Mutations in a nanobody against a DUF448 domain-containing protein

The target is a DUF448 domain-containing protein from Acidimicrobiales, possibly a single domain of it.

Target sequence: MGGATDGPVRTCIGCRRRAPQHELVRIVRRVEGSLEVGRTLEGRGAWLCAGSTACLTAAARRNAFARAFRAPVSQAAIDRLELAFVPESPVRETGTPVTTGRDDEGAG

Starting nanobody, numbered sequentially along the chain: QVQLVESGGGLVQAGGSLRLSCAASGFTDNVWRMEWYRQAPGKEREGVASILALGHGTRYADSVKGRFTISRDNAKNTVYLQMNSLKPEDTAVYYCNVYLAISPGRFESYWGQGTQVTVSA

Predicted complex (target, then binder):
């Protein structure tokens, strides 16, 4: 009796690897075509390896979002989804100074 | 250890072009955002351009739109800044900055040492 003890298993649409769903992020397509991240959102879910730029890139390049949702997914929607994965960039109209830490002080 | 090396700076006359490169090493496929900043003498550092992992999510400071183009080569972990129609006010030290995913939801940024761009009238 070998049950699955890691919870539900899903397939990443980027690399096609099967993994416990806690290692993945769930993406849903809204009726107007936008993409949202959310485990509890209603609708058909597509799954990507969490934190993997390679999987996001592969999914976009291979049109995997449209295939998974059986609906068109624009590049703009995918780009907006990518923005949701990272902190907002401080690059703006006037170039407001960025006060990010000095992480490069330790380099030679 | 993450290391960033900018190159391609130099002296150029107004109206000219330069291409900056920033090669990042010491990491794998976790670079979500690469950016260029610049700092002119006596001024605060300002954002110039940014690009996301897909190579499409580009943003530019208004002062450089239409003249500068950011791009990246993920196979080489390298970001580029093509600077056309250069003006004396573009004179600055140009820095690259990368945002790395350290763990789910956690990011750190790293800075290069900078490369000087000087645009003469």

All structures and outcomes described here are computational predictions, not measurements.

1. The binder mutation F107->L is predicted to bind more loosely than the template, the best design so far and here the starting nanobody. F107, in CDR3, rests against target V86 and P87, whereas the leucine variant cannot be placed reliably on the target. A flat phenyl ring may cover this nonpolar patch better than a smaller, branched side chain.

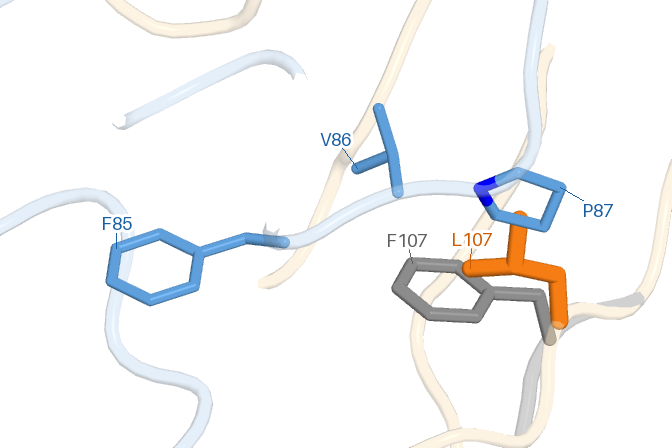
F107->L beside target F85, V86 and P87, with the old side chain gray, the new one orange and target residues blue. In every panel, a dashed line is a polar contact in that particular model; only those that persist from model to model count as bonds in the text.

2. With G105->Y in CDR3, the predicted affinity seems about the same as the template's. Neither glycine nor tyrosine makes lasting contact with the target, so the added ring goes unused, while binder H56 loses its hydrogen bond to target Q75. The template is unchanged.

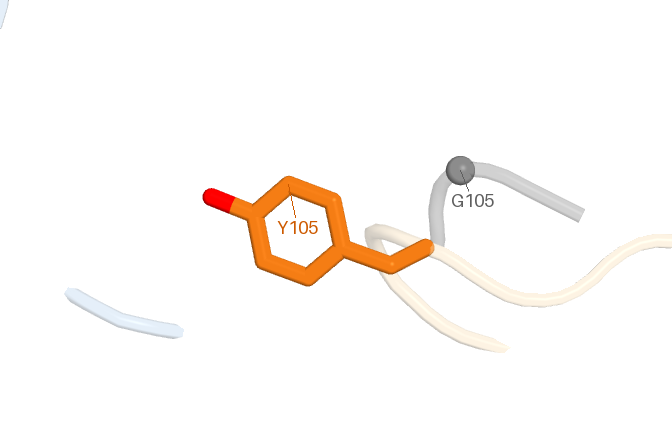
G105->Y, with no target residue close enough to be drawn.

3. If S50->H, L52->F and Y99->R are introduced, binding is predicted to weaken greatly. In the template, CDR2 residue S50 grazes target S89 and V91, L52 lies against target E82 and L83, and CDR3 residue Y99 meets target P87. The variant has no dependable binding position. Crowding in CDR2 or a charge beside the target proline could be responsible.

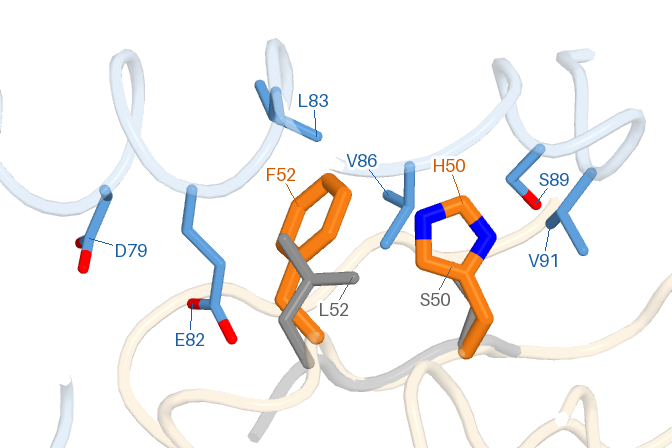
L52->F and S50->H overlaid near target E82, L83, S89 and V91.

4. For V48->A, L54->M and S109->L, the prediction is worse binding. Framework V48 only brushes target V91, and S109 in CDR3 has no stable contact. Binder L54 does more, nestling among target L56, T57, I78 and E82 and bonding to E82 through its backbone. Its replacement is the natural suspect, but the variant's placement is too uncertain to tell.

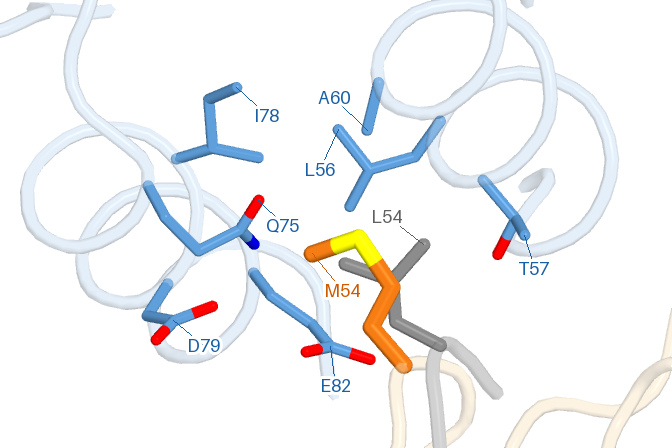
L54->M among target L56, T57, I78 and E82.

5. The variant with A49->P, L52->I and S109->D may well bind far less tightly than the template, by prediction, and yields no trustworthy complex. Of the original residues, only L52 has substantial contacts, with target E82 and L83. Framework A49 scarcely reaches target V91, but proline there removes a backbone hydrogen-bond donor and could disturb the strand leading into CDR2.

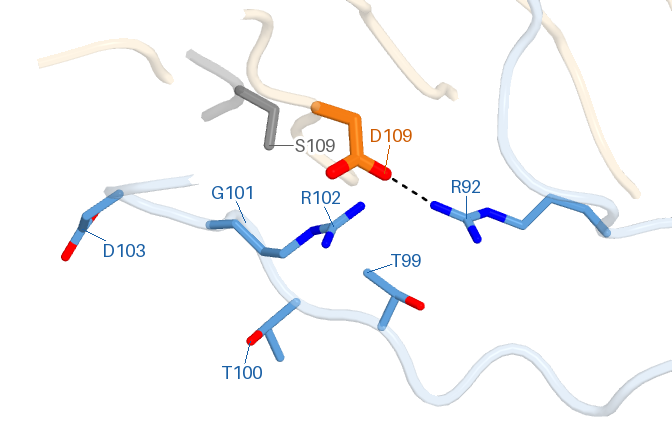
S109->D near target R92, R102 and D103.

6. Together, V31->P, V48->I and G105->Y are expected to raise affinity greatly. Y105 now hydrogen-bonds to the backbone of target H22 and L24 and leans on target A50. P31 in CDR1 skims target T53 as valine did, and I48 has no lasting contact. Nearby, binder D29 trades its backbone bond to T53 for side-chain bonds, while binder L54 loses target I78. Since G105->Y alone made little difference in round 2, its new contacts seem to need one or both companions, perhaps through a change in loop shape or orientation. This variant becomes the template.

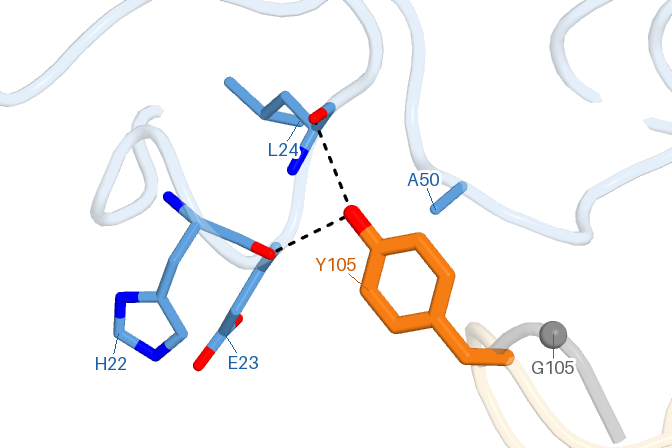
G105->Y beside target H22, E23, L24 and A50.

7. The combination P31->S, A53->H and L54->Y gives a binder predicted to be far looser than the template, with no credible placement. Beforehand, binder A53 touches target T53, binder L54 touches target L56 and T57, and both bond to target E82 through their backbones. Two rings may be too bulky for this close approach, although losing the rigid P31 could also matter.

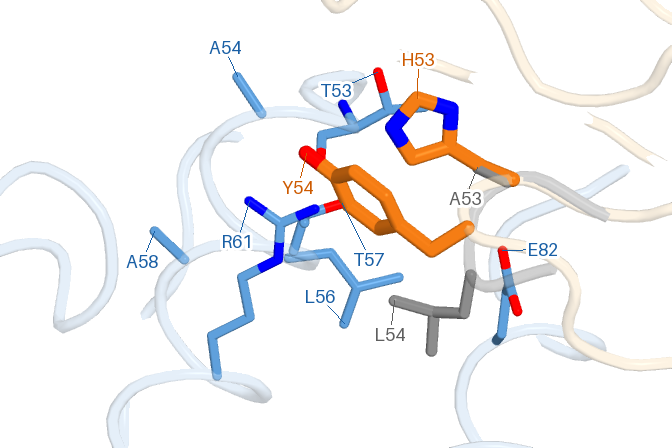
L54->Y and A53->H overlaid near target T53, L56, T57 and E82.

8. With L52->G, Y99->W and P104->Y, modelled affinity appears higher than the template's. G52 gives up most of leucine's contact with target E82, L83 and V86, while the larger W99 spans target V86 as well as P87. P104 touched target A50 and made a backbone bond with target G51; Y104 lies along target H22, E23 and A50 and hydrogen-bonds to E23. Elsewhere, binder R33 gains a backbone bond to E82 as binder L54 loses one. Broader aromatic coverage plausibly helps, though the credit cannot be divided. All three mutations enter the template.

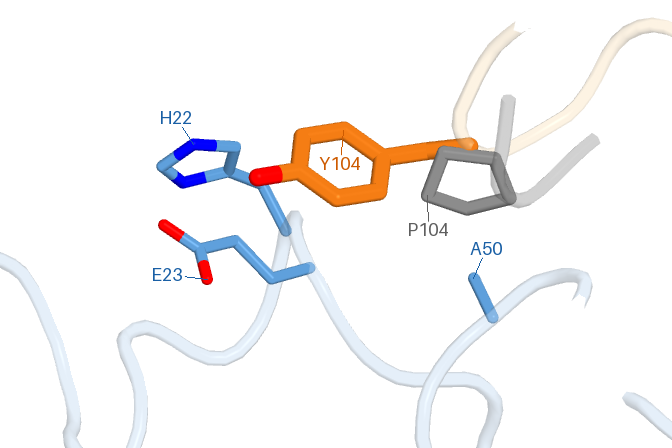
P104->Y overlaid beside target H22, E23 and A50.

9. Introducing G47->E, L54->I and F107->Y is predicted to weaken binding sharply. Framework E47 loses glycine's faint contact with target V91. I54 keeps target L56 and T57 and adds a backbone bond to target E82, while Y107 keeps target G51 and V86 but loses F85. The whole binder shifts, and its D29 loses bonds to the backbone of target T53 and A54. These losses may outweigh the gains, and the template stands.

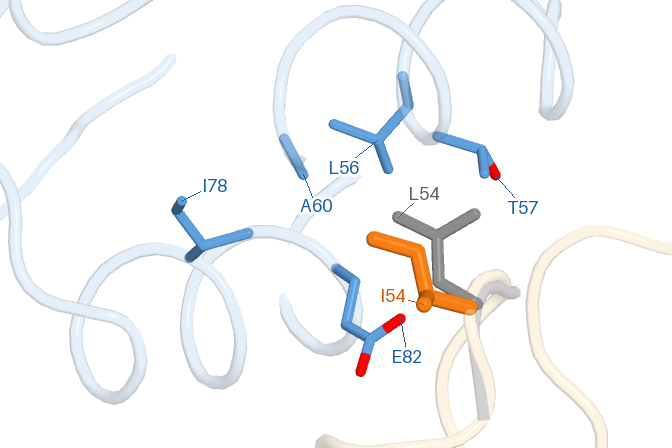
L54->I overlaid among target L56, T57, I78 and E82.

10. In short, I48->L, S50->D and Y104->R likely bind worse, as modelled. L48 remains at the fringe of target V91, and D50 touches target P90 in place of V91. R104 hydrogen-bonds to the backbone of target Q21 and L24, but gives up the bond to E23 and brings a positive charge close to target R39. Repulsion may contribute, as may the loosened hold of binder D29 on target T53.

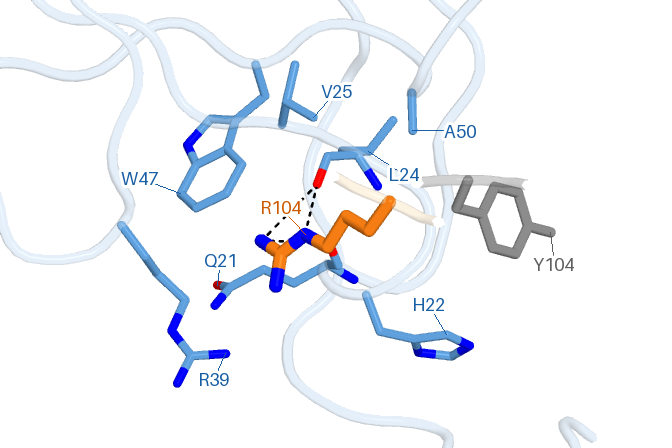
Y104->R near target Q21, H22, L24 and R39.

11. Taken alone, Y104->G may well bind less tightly than the template in the model. Glycine only grazes target A50 and G51, forfeiting the tyrosine's contact with target H22 and its hydrogen bond to E23. Neighboring binder Y105 also loses its hold on H22. This single mutation suggests that Y104 both binds directly and supports its neighbor.

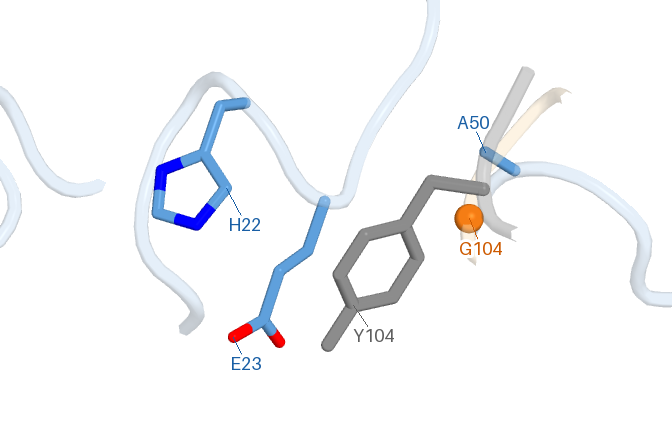
Y104->G beside target H22, E23 and A50.

12. The set P31->Y, A49->P and G52->S is expected to lower affinity substantially. The original residues make only glancing contact, with target T53, V91 and E82 respectively, yet the variant finds no reliable placement. Lost contacts hardly explain this, so altered backbone shape is a possible cause. A49->P also appeared in round 5, but is never tested alone.

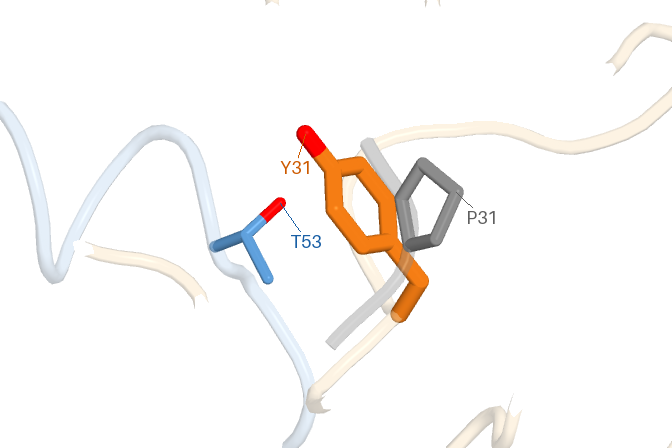
P31->Y overlaid beside target T53.

13. L100->A, in CDR3, gives a binder predicted to be tighter than the template. Neither leucine nor alanine has a persistent contact with the target, so the contacts do not explain the result. The smaller side chain might let the loop settle more easily. The mutation is carried forward into the template.

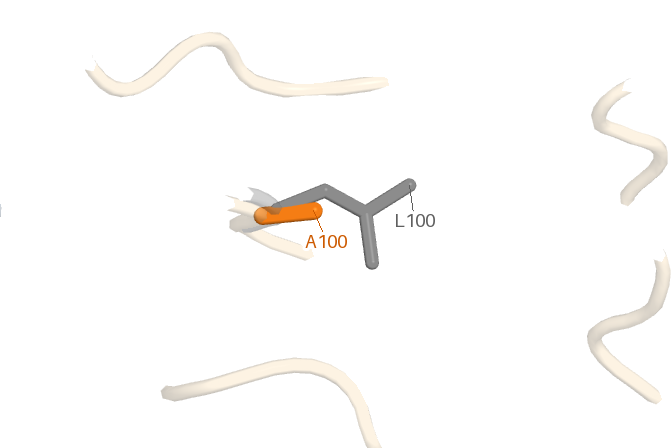
L100->A, with no target residue close enough to be drawn.

14. For I48->V, W99->Y and Y104->G, computed affinity is seemingly lower than the template's. V48 stays marginal to target V91, and Y99 reaches target V86 and P87 as tryptophan does. G104 makes a backbone bond with target G51 but surrenders target H22, E23 and A50. In light of round 11, losing Y104 could be explanation enough.

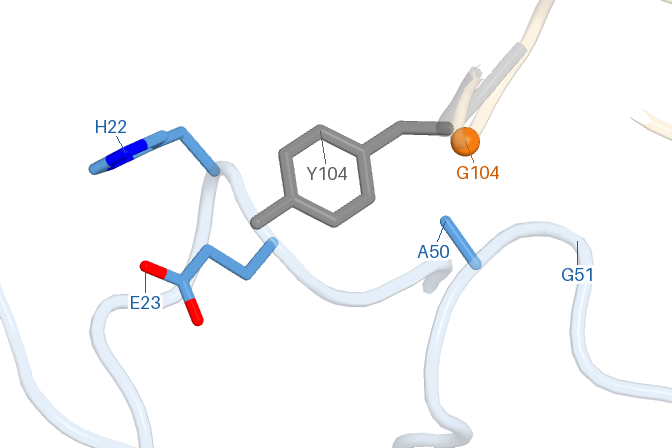
Y104->G near target H22, E23, A50 and G51.

15. If W99->Y, Y104->P and Y105->G restore these starting residues, binding is predicted to weaken greatly. Y99 still covers target V86 and P87, but P104 and G105 merely brush target A50. The hydrogen bonds to target E23 and the backbone of H22 and L24 disappear, along with the contact with V25. The size of the loss is consistent with the paired tyrosines anchoring CDR3.

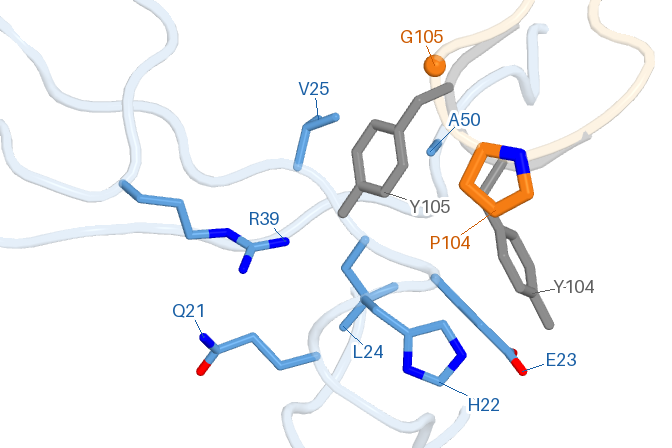
Y105->G and Y104->P near target H22, E23, L24, V25 and A50.

16. The forecast for D29->K, W99->I and F107->S is much worse binding, with no dependable complex. In the template, binder D29 hydrogen-bonds to target S52 and T53 and the backbone of T53 and A54, at the start of a helix, where a negative charge is generally favorable. Lysine reverses that charge. The other mutations strip the rings from target G51, F85, V86 and P87, so any of the three could contribute.

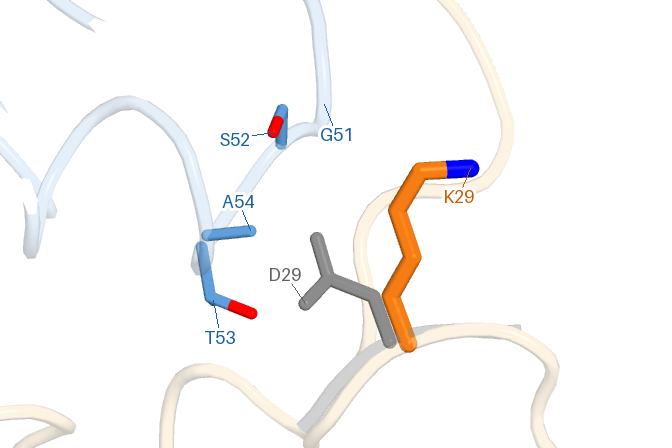
D29->K overlaid near target S52, T53 and A54.

17. On its own, L54->K may well bind far less tightly than the template, according to the prediction. The binder's leucine sits against target L56 and T57, whereas the lysine variant cannot be positioned with any certainty. This helical surface apparently prefers a nonpolar partner to a charged one, even with target D79 and E82 nearby.

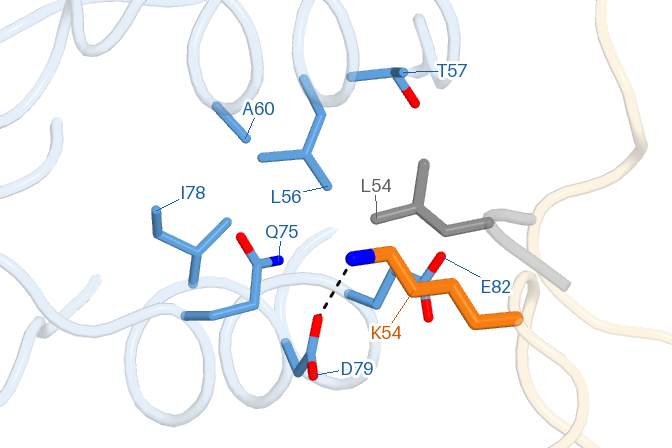
L54->K among target L56, T57, D79 and E82.

18. Jointly, A49->W, G52->H and A101->Y are expected to lower affinity greatly. W49 loses alanine's slight contact with target V91, H52 reaches target E82 and L83, and CDR3 residue Y101 adds target A50 to its contact with G51. The binder shifts, however, and its D29, N30 and R33 lose contacts with target A54, T53 and S89 respectively. The added bulk may displace CDR1.

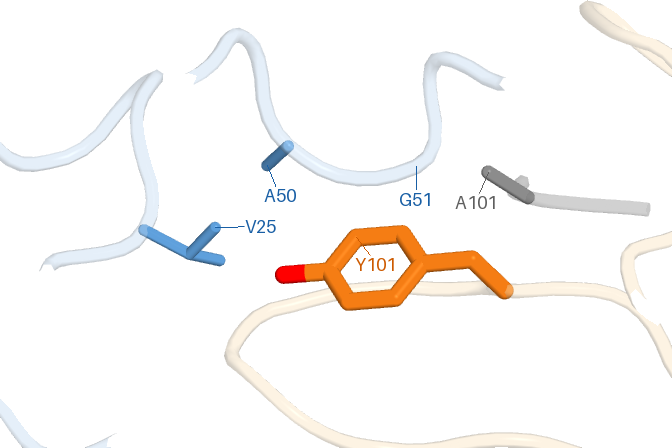
A101->Y near target V25, A50 and G51.

19. Y104->L gives a binder predicted to be looser than the template. Leucine retains target H22, E23 and A50 and adds L24 and V25, but cannot hydrogen-bond to E23. Binder Y105 loses its contact with the H22 side chain and its bond to the L24 backbone, and binder A101 leaves target G51. Nonpolar contact alone seems unable to replace the tyrosine.

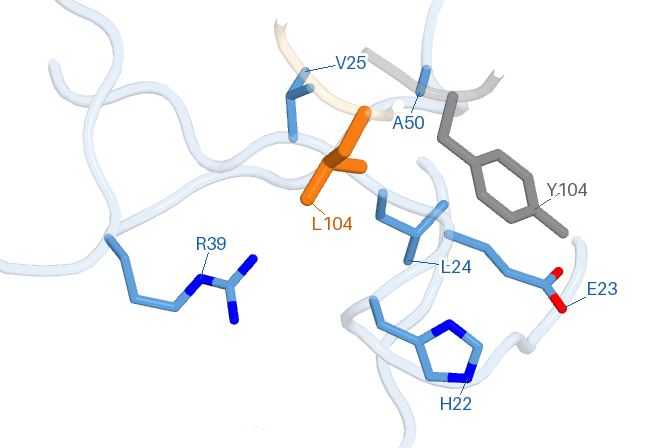
Y104->L among target H22, E23, L24, V25 and A50.

The best design overall comes from round 13 and is predicted to bind far better than the starting nanobody. It carries V31->P, V48->I, L52->G, Y99->W, L100->A, P104->Y and G105->Y.

Final sequence: QVQLVESGGGLVQAGGSLRLSCAASGFTDNPWRMEWYRQAPGKEREGIASIGALGHGTRYADSVKGRFTISRDNAKNTVYLQMNSLKPEDTAVYYCNVWAAISYYRFESYWGQGTQVTVSA

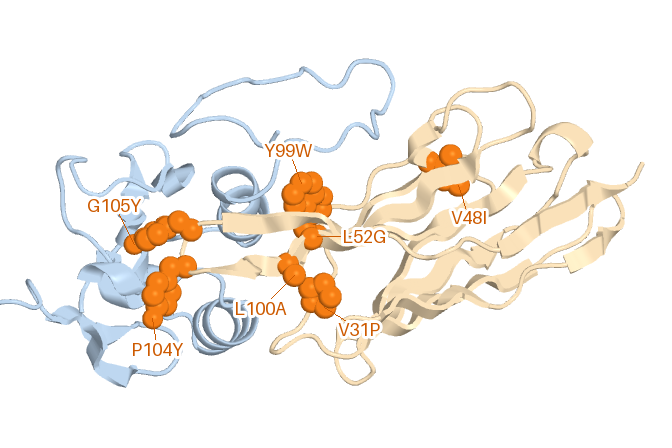
The final complex, with the target pale blue, the binder pale orange and side chains that differ from the start as orange spheres.

The predictions favor a binder with tyrosines at 104 and 105, providing both ring contact and hydrogen bonds along target H22 to V25. They favor aromatic W99 and F107 over the nonpolar target stretch F85 to P87, leucine at 54 against target L56 and T57, and a small alanine at 100. Binder D29 supplies an acidic cap at target S52 to A54, and W32 lies among target G51, T53, L56, E82 and F85. Polar contacts complete the modelled interface, with binder H56 bonding to target D79, R33 to E82 and P87, E35 to S89, D62 to T94 and K65 to E93, although these five and W32 are never mutated.

Single mutations argue against lysine at binder position 54, leucine at 107, and glycine or leucine at 104. Less certainly, because they are tested only in combination, the predictions disfavor a positive charge at 29 or 104, proline at 49, and bulky rings at 49, 50 and 52 to 54.